The target is a bacterial ATP-binding cassette domain-containing protein. Its site is a surface of helices, strands and loops that mixes nonpolar and charged side chains.

Target sequence: MRRRAPGARNLQRGRRGARVPPAGGGTDGRTAMSVIGLEQGGSADALLSVQDLKVHFRVPLGGYPWSPKGTLRAVDGVSFDVKRGETVGLVGESGCGKSTLARALIGLVPMTAGSVSWRGETVAPNHLRGTAMRREVQMIFQDPLASLDPRMTIEHIVAEPLVAHQPGIGRAEVRRRVVAMLERVGLNAHHMLRYPHEFSGGQCQRVGIARALISEPKLVICDEPVSALDVSIQAQIVNLLRDLQRELSLSYLFVAHDLAVVKAISQRVLVMYLGRVMEFGTRQDVYRVPQHPYTRALLDAAPTPEPARERARRPMLLAGEMPSPLNPPSGCAFRTRCPVAVDACAQDVPRPEVRRGSAARVACIRAGAD

Starting design, a 63-residue minibinder with two helices: MDEYERESEKYNRKLQRLIPLQLRAHGGDAEAGRENDRLMSRITAELMREQWRLSARLLRRWR

The predicted pose of the binder on its target:
């Protein structure tokens, strides 16, 4: 057996690399935690643990300055973890809270309630950027041109967070690390004195990846990192991210709308709806045996790769519109669009729990009854 | 700490200006939803670059 020595050999070979195991085998630890319901705080194996995280905004409900304010529940009690070396895919319709969740985890949006544990230690709310997380959690942005200063060379762009996090670092060392990182992301380091407009969209995204990684993070939040790219370039960037994950022992929180991209890179998948978790489990459980009606509807709406089967299958669009987060439905938030909703779905907010039919945690009282 | 809180408040005010787009997206306006997502990403990138600008002055000393 190829024991991969811990030092990750990597993958400069670039070929399909030895990806891919579903890290889903990790359910053993979580099985104990989710089955008996005794999980508290972060586990020793979790890199990031999030418990009942809420992000609420107070917003005026009318057109006057004195109008009564309502509470917009952008994230309304989300719990999950990310393990070392793992990609957790975060999926849901636009407006489900995934962007707000991501920004709360990097410390840019204040949390209203809940807790975060980083590497086994609970972090004081709203002080994440005053801790090791400031360097160890980084972000890759959806639009690289929006995040790359066009007046800076590639070298300066990539060096920026390194110098911010190591202010005493010498110039020669900065340059050495920039050169090494540019080569790791597949760019020619001889081009480091060029400007962003001299690069393609895919090359600009590789620059953004290099910038996120140069400070040696443990977790990278990838905010729709391929959605603005051509399909052929998307595969290249996804493969690069997987190779870097192995080479640098990274964990990812991978935010995307495209279920096929999430399937390709994730070991576990977190399905969100109206600021809440609907389903959380291994890629295999979520894609092969989806339990939440929302998860099923998302997967049914995705096209198949077989054209003849696709033409025979009627595209199933999710019925209705996502309700307002100002007045979410009682009980299960998805009940107003759920084809199998019953009266009991309106009574209590279902917690994500392991139920019959899957090892995934599922926020549906009907899961396993079908 | 105070600087961190001030930047968070500034960023939150910018996010709150996007709430009308978020409400339109919930009402079925998919274009408003896509515009909200793009603007949230841009605002986040701008704030992260602001935090790095102090280091850019240090970086210019390297030239």
């Amino acid at each position: 057996m190829r024991r991969r020595a811990p030092g990750a050999r990597n993958l400069q070979r670039g070929r399909r690399g030895a990806r891919v195991p579903p890290a889903g085998g990790g359910t053993d630890g979580r099985t104990a935690m989710s089955v008996i319901g005794l999980e508290q705080g972060g586990s020793a194996d979790a890199l990031l643990s999030v418990q009942d995280l809420k992000v609420h905004f107070r917003v005026p409900l009318g057109g006057y300055p004195w109008s009564p304010k309502g509470t917009l529940r952008a994230v309304d009690g989300v719990s999950f973890d990310v393990k070392r070396g793992e990609t957790v895919g975060l999926v849901g319709e636009s407006g489900c809270g995934k962007s707000t969740l991501a920004r709360a985890l990097i410390g840019l949006v204040p949390m209203t309630a809940g807790s975060v544990s980083w590497r086994g230690e609970t972090v004081a709310p709203n002080h994440l950027r005053g801790t090791a997380m400031r360097r160890e959690v980084q972000m890759i942005f959806q639009d690289p041109l929006a995040s790359l200063d066009p007046r800076m060379t590639i070298e300066h762009i990539v060096a920026e967070p390194l110098v911010a996090h190591q202010p005493g670092i010498g110039r020669a060392e900065v340059r050495r690390r920039v050169v090494a990182m540019l080569e790791r992301v597949g760019l020619n380091a001889h081009h480091m004195l060029r400007y962003p407009h001299e690069f393609s969209g895919g090359q600009c995204q590789r620059v953004g990846i290099a910038r996120a990684l140069i400070s040696e993070p443990k977790l990278v939040i990838c905010d729709e990192p391929v959605s603005a790219l051509d399909v052929s370039i998307q595969a290249q960037i996804v493969n690069l991210l997987r190779d870097l994950q192995r080479e640098l022992s990274l964990s990812y929180l991978f935010v995307a709308h495209d279920l096929a991209v999430v399937k390709a890179i994730s070991q576990r998948v977190l399905v969100m709806y109206l600021g809440r978790v609907m389903e959380f489990g291994t890629r295999q459980d979520v894609y092969r045996v989806p339990q939440h009606p929302y998860t099923r509807a998302l997967l049914d709406a995705a096209p198949t790769p077989e054209p003849a089967r696709e033409r025979a299958r009627r595209p199933m669009l999710l019925a209705g519109e996502m309700p307002s987060p100002l007045n979410p439905p009682s009980g299960c938030a998805f009940r107003t669009r759920c084809p199998v909703a019953v009266d009991a779905c309106a009574q209590d907010v279902p917690r994500p729990e392991v139920r019959r039919g899957s090892a995934a945690r599922v926020a549906c009282i009907r899961a396993g009854a079908d | 700490m105070d600087e961190y809180e001030r930047e968070s408040e500034k960023y939150n005010r910018k996010l709150q200006r996007l709430i009308p787009l978020q409400l339109r997206a919930h009402g079925g306006d998919a274009e408003a939803g896509r515009e909200n997502d793009r603007l949230m990403s841009r605002i986040t990138a701008e704030l992260m670059r602001e935090q790095w600008r102090l280091s850019a002055r240090l970086l210019r000393r390297w030239r």

All structures and binding changes here come from a computational model of the interface, not from measurement. Each variant is built on the reference, the best design so far, and its mutations are carried forward only if it is predicted to bind better. Mutated positions always belong to the binder.

The first variant combines T to Y at position 44 with L to I at position 47, both in helix 2. T44 hydrogen-bonds to target R103 and rests against target F141, while L47 touches target L108. Where these mutations are made, predicted affinity slips. The variant cannot be placed reliably on the target. Tyrosine may be too bulky here, although the two mutations are not separated.

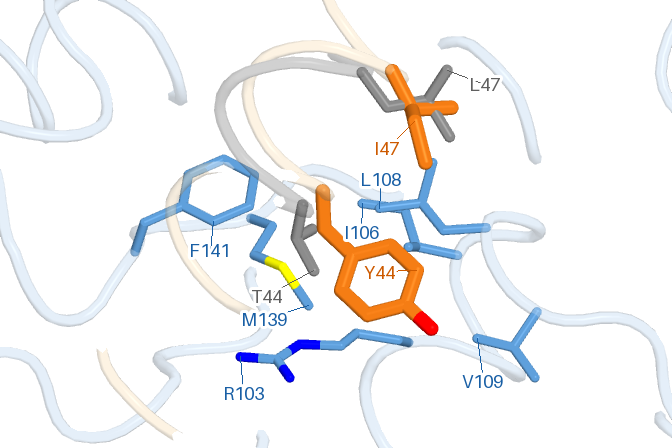
T to Y at position 44 and L to I at position 47 near target R103, L108 and F141, with old side chains gray, new ones orange and target residues blue. Dashes in these pictures mark polar contacts in a single prediction; only those that persist from model to model count as bonds in the text.

S to D at position 55 changes a helix 2 serine that lies against target V163 and A164. Predicted affinity improves, and this variant becomes the reference. D55 hydrogen-bonds to target H165, while binder Q51 gains a hydrogen bond to target R134 and binder M48 reaches target M139. A carboxylate plausibly suits this neighborhood of histidine and arginine.

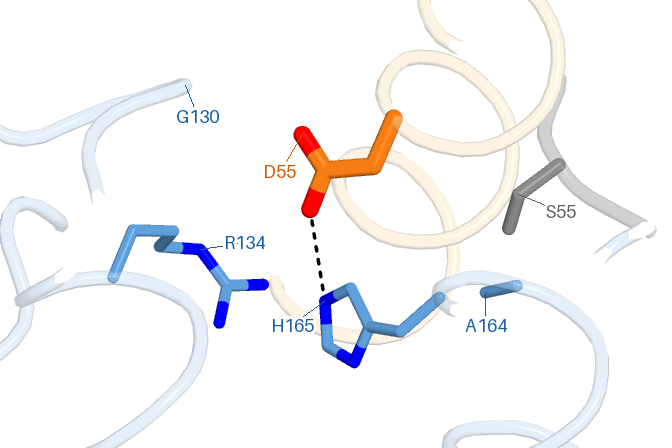
S to D at position 55, with the old binder laid onto the new pose, near target R134, A164 and H165.

D to N at position 37 alters a helix 2 residue that touches target Q142 and sits near the like charge of target E224. Of the two designs, the better predicted binder is the variant, which becomes the reference. N37 keeps the Q142 contact, binder S41 gains a hydrogen bond to the backbone of target D143, and binder R49 forms a salt bridge with target E160. The amide probably relieves repulsion while preserving shape.

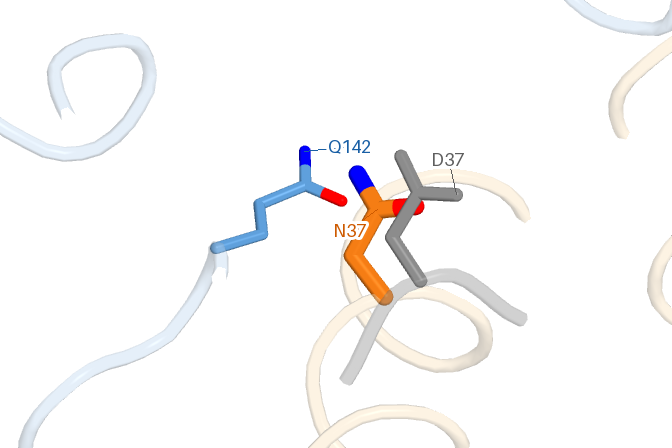
D to N at position 37, beside target Q142.

Y to I at position 4 is paired with R to K at position 38. In helix 1, Y4 lies against target R129; in helix 2, R38 grazes target D143 and A146. Modeling suggests that the binder loses affinity. K38 behaves much like the arginine, but I4 has no stable partner, and the salt bridge from binder D2 to target R129 disappears. Loss of the aromatic ring is the likelier cause, though it is not tested alone.

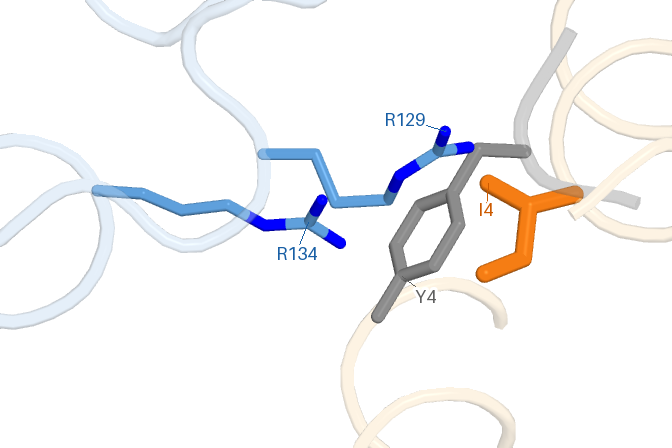
Y to I at position 4, with target R129 and R134.

E to I at position 7 replaces a helix 1 glutamate with no lasting target contact. With this mutation, predicted affinity climbs, and the variant becomes the reference. I7 also stays clear of the target. Binder Y4 shifts from target R129 to a hydrogen bond with target R134, binder E5 pairs with R129, and binder M48 loses contact with target L108 and F141. The effect seems indirect, since no contact at position 7 explains it.

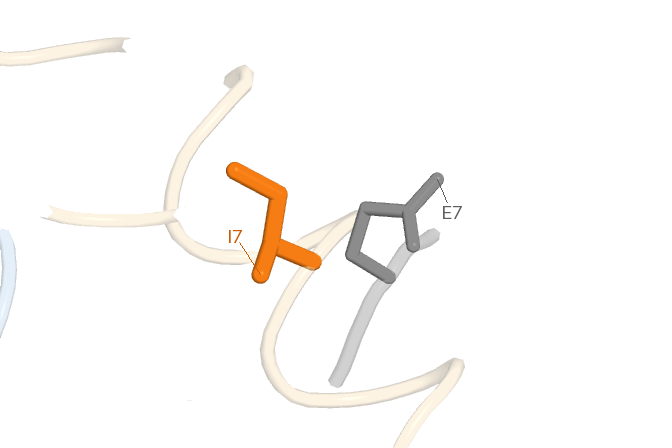
E to I at position 7, with no target residue close enough to draw.

G to L at position 33 adds a side chain where helix 2 makes no consistent contact. Computed affinity is maintained. L33 only brushes target S94, apparently burying too little surface to matter.

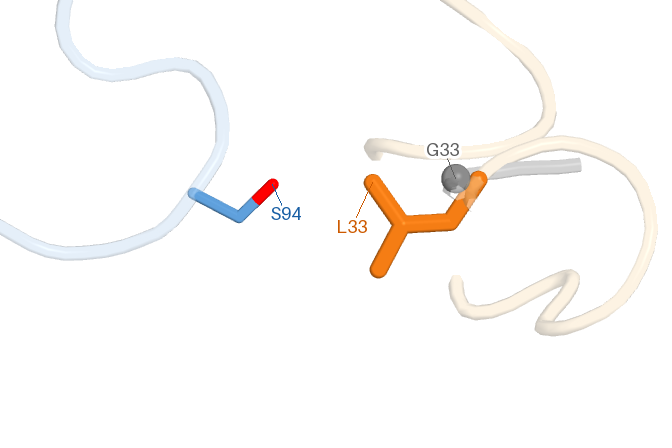
G to L at position 33, near target S94.

D to E at position 2 lengthens a residue in the N-terminal loop that forms a salt bridge with target R129. Neither variant nor reference is predicted to be the better binder. E2 loses the bridge, suggesting that this probably flexible pairing contributes little.

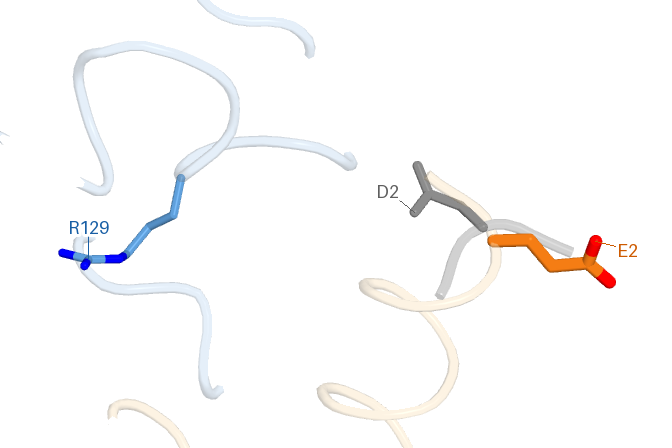
D to E at position 2, with target R129.

H to G at position 26 removes a helix 1 side chain that touches target M322 and P325 and hydrogen-bonds to the backbone of target P323. Modeling suggests that the binder retains its affinity. G26 merely grazes target S94, and contacts shift along the helix, with binder S8 gaining a hydrogen bond to the backbone of target L108. The histidine contacts may be minor, or offset by this rearrangement.

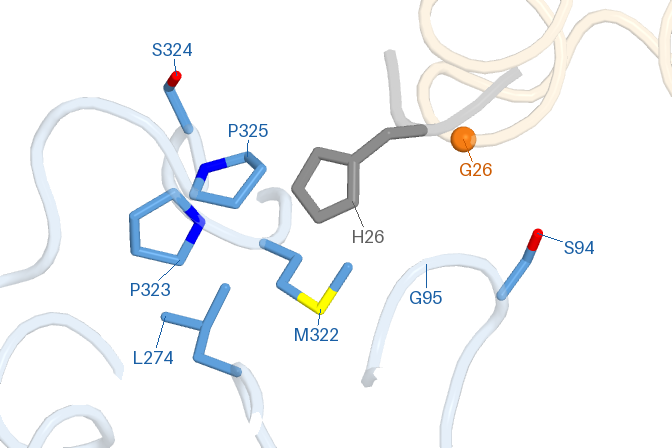
H to G at position 26, with target S94, M322, P323 and P325.

L to F at position 23 enlarges a helix 1 residue lying against target P325 and L326. Where this mutation is made, predicted affinity is preserved. F23 keeps only the L326 contact, and binder H26 loses its hold on target P323 and P325. This edge of the site appears tolerant of changes in packing.

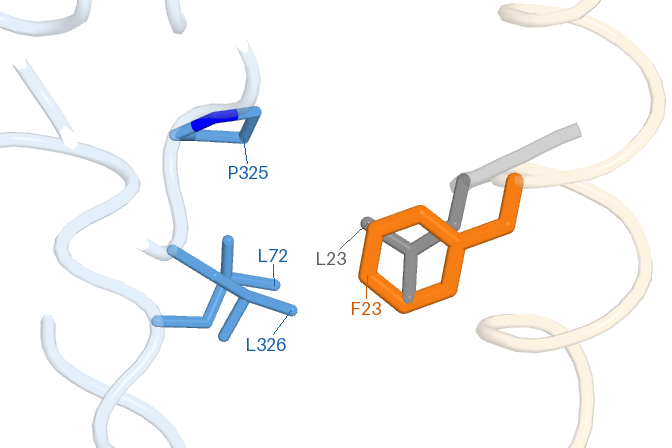
L to F at position 23, with target L72, P325 and L326.

L to R at position 59 comes with W to R at position 62, near the end of helix 2. L59 touches target H165 and P167, while W62 has no stable partner. Predicted affinity is maintained. R59 keeps both contacts and hydrogen-bonds to the backbone of target A164, but approaches the like charge of target R135, and binder D55 loses H165. R62 remains unengaged. The gains and losses may cancel.

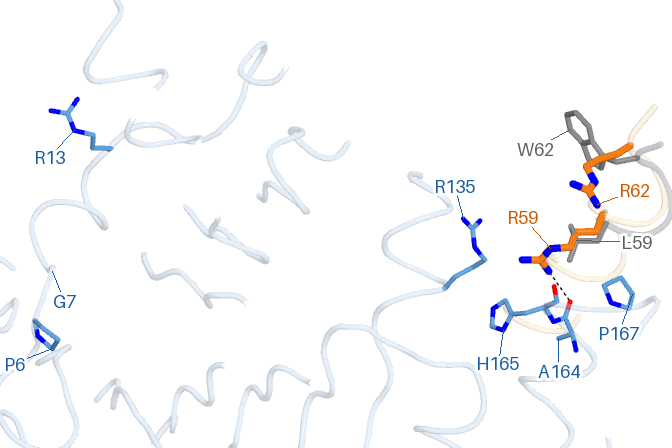
L to R at position 59 and W to R at position 62, with target R135, A164, H165 and P167.

L to G at position 47 and W to A at position 62 shorten two helix 2 residues. L47 rests on target L108, and W62 makes no persistent contact. Of the two designs, the model favors the variant, which becomes the reference. G47 scarcely reaches L108, and A62 stays off the target. Binder Q51 now meets L108 and hydrogen-bonds to the backbone of target I106, while binder S8 bonds to the backbone of L108. Removing the leucine may let the helices settle closer, but neither mutation can be credited alone.

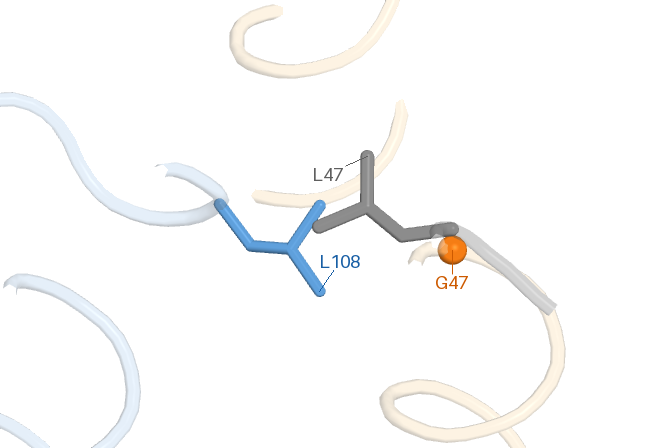
L to G at position 47, beside target L108.

E to N at position 5 neutralizes a helix 1 residue that has no steady partner in this reference. The modeled binder retains its affinity. N5 only skims target N126, consistent with a peripheral position.

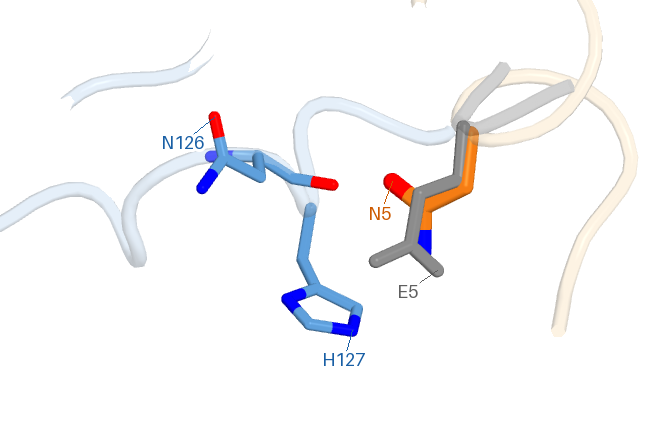
E to N at position 5, near target N126 and H127.

D to Q at position 2 removes a charge that now only brushes target R129. With this mutation, predicted affinity is preserved. Q2 makes no lasting contact, again suggesting that the aspartate is dispensable.

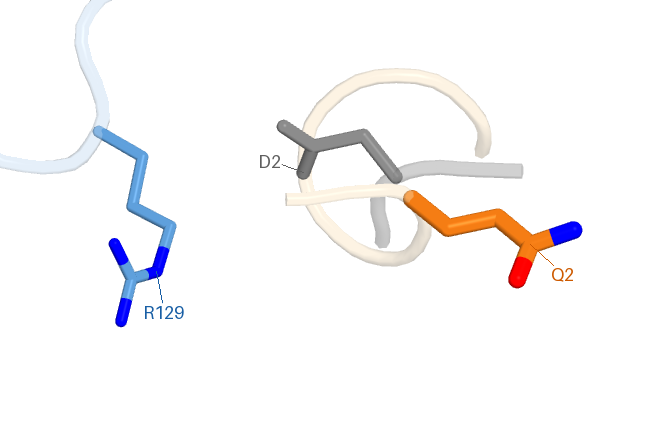
D to Q at position 2, with target R129.

W to L at position 52 replaces a helix 2 ring lying against target E160, P161, A164 and R211. Computed affinity is maintained. L52 keeps the first three partners and exchanges R211 for target H165, so a smaller nonpolar side chain seems sufficient for this patch.

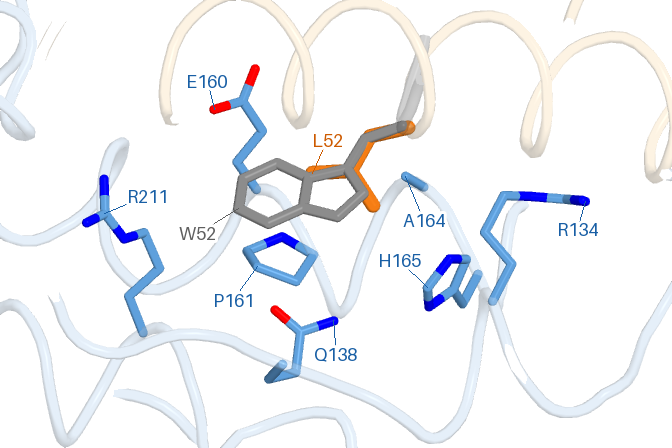
W to L at position 52, with target E160, P161, A164, H165 and R211.

R to K at position 53 changes a helix 2 residue that forms a salt bridge with target E160. Neither design is predicted to bind better than the other. K53 hardly reaches E160, perhaps at little cost because binder R49 can also pair with that glutamate.

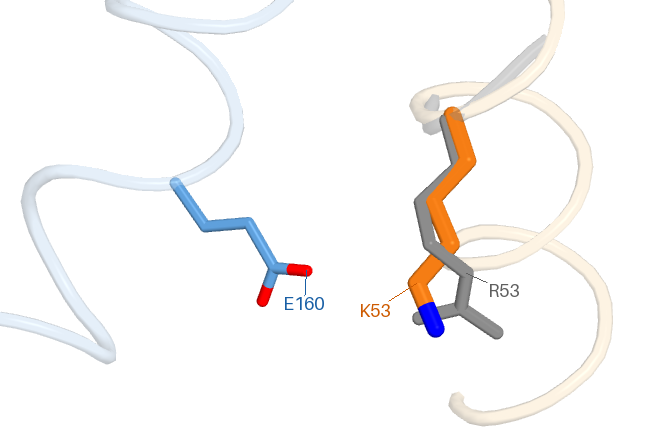
R to K at position 53, beside target E160.

R to E at position 6 accompanies N to S at position 12, both in helix 1. R6 has no regular partner, and N12 touches target P110. Modeling suggests that affinity is retained. E6 stays unengaged, S12 forms a backbone-to-backbone hydrogen bond with target L108, and binder S8 switches to the backbone of target G107. This target loop seems to accept alternative bonding patterns.

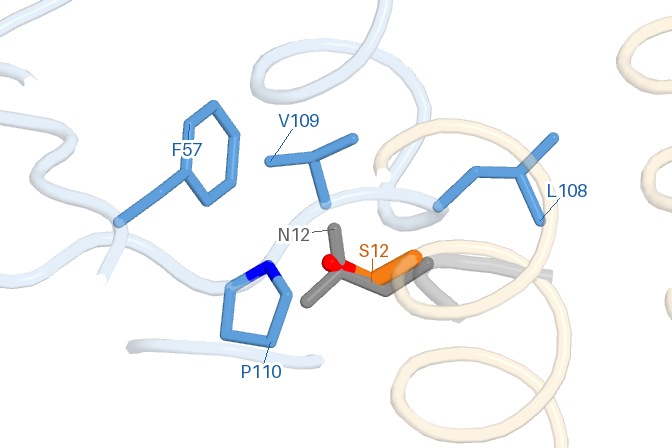
N to S at position 12, with target F57, L108, V109 and P110.

T to S at position 44 removes a methyl group from a residue that hydrogen-bonds to target R103 and touches target M139 and F141. Where this mutation is made, predicted affinity is preserved. S44 keeps the hydrogen bond and the F141 contact. A hydroxyl on a short side chain appears sufficient, whereas tyrosine would hold it much farther out.

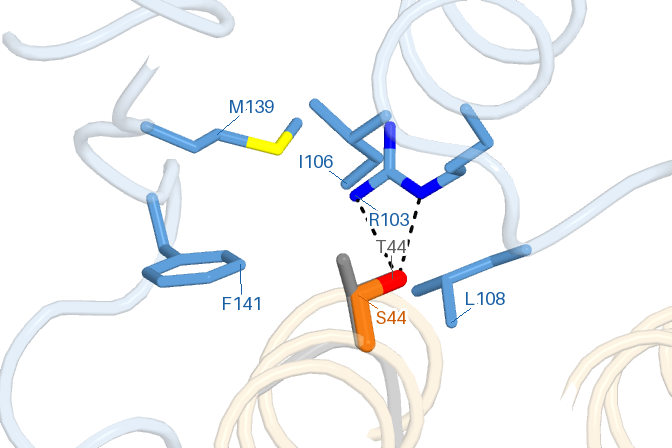
T to S at position 44, with target R103, M139 and F141.

The best design overall carries E to I at position 7, D to N at position 37, L to G at position 47, S to D at position 55 and W to A at position 62. It is predicted to bind far better than the starting design, with a confidently modeled interface.

Final sequence: MDEYERISEKYNRKLQRLIPLQLRAHGGDAEAGRENNRLMSRITAEGMREQWRLDARLLRRAR

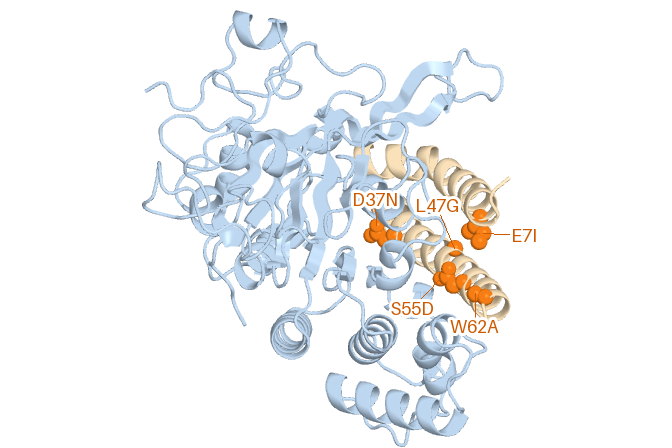
The whole final complex, with the target pale blue, the binder pale orange and side chains that differ from the start as orange spheres.

The predictions favor an interface carried mainly by helix 2. They prefer a neutral amide to an acid at position 37, near target E224, and aspartate to serine at position 55, beside target R134 and H165. Position 44 accepts threonine or serine against target R103, while binder S41, A45 and M48 surround target F141. Position 52 accepts tryptophan or leucine over target P161 and A164, and binder R49 supplies a positive charge for target D149 and E160. Small residues at positions 47 and 62 are favored as a pair.

On helix 1, the favored design places I19 against target F57, V59 and L72, keeps Y4 against target R129 and R134, and has isoleucine at position 7 despite its lack of direct contact. The changes tried at positions 2, 5, 23, 26 and 33 make little predicted difference. The predictions caution against a bulky ring at position 44 and against losing the ring at position 4, although each warning rests on a variant with two mutations.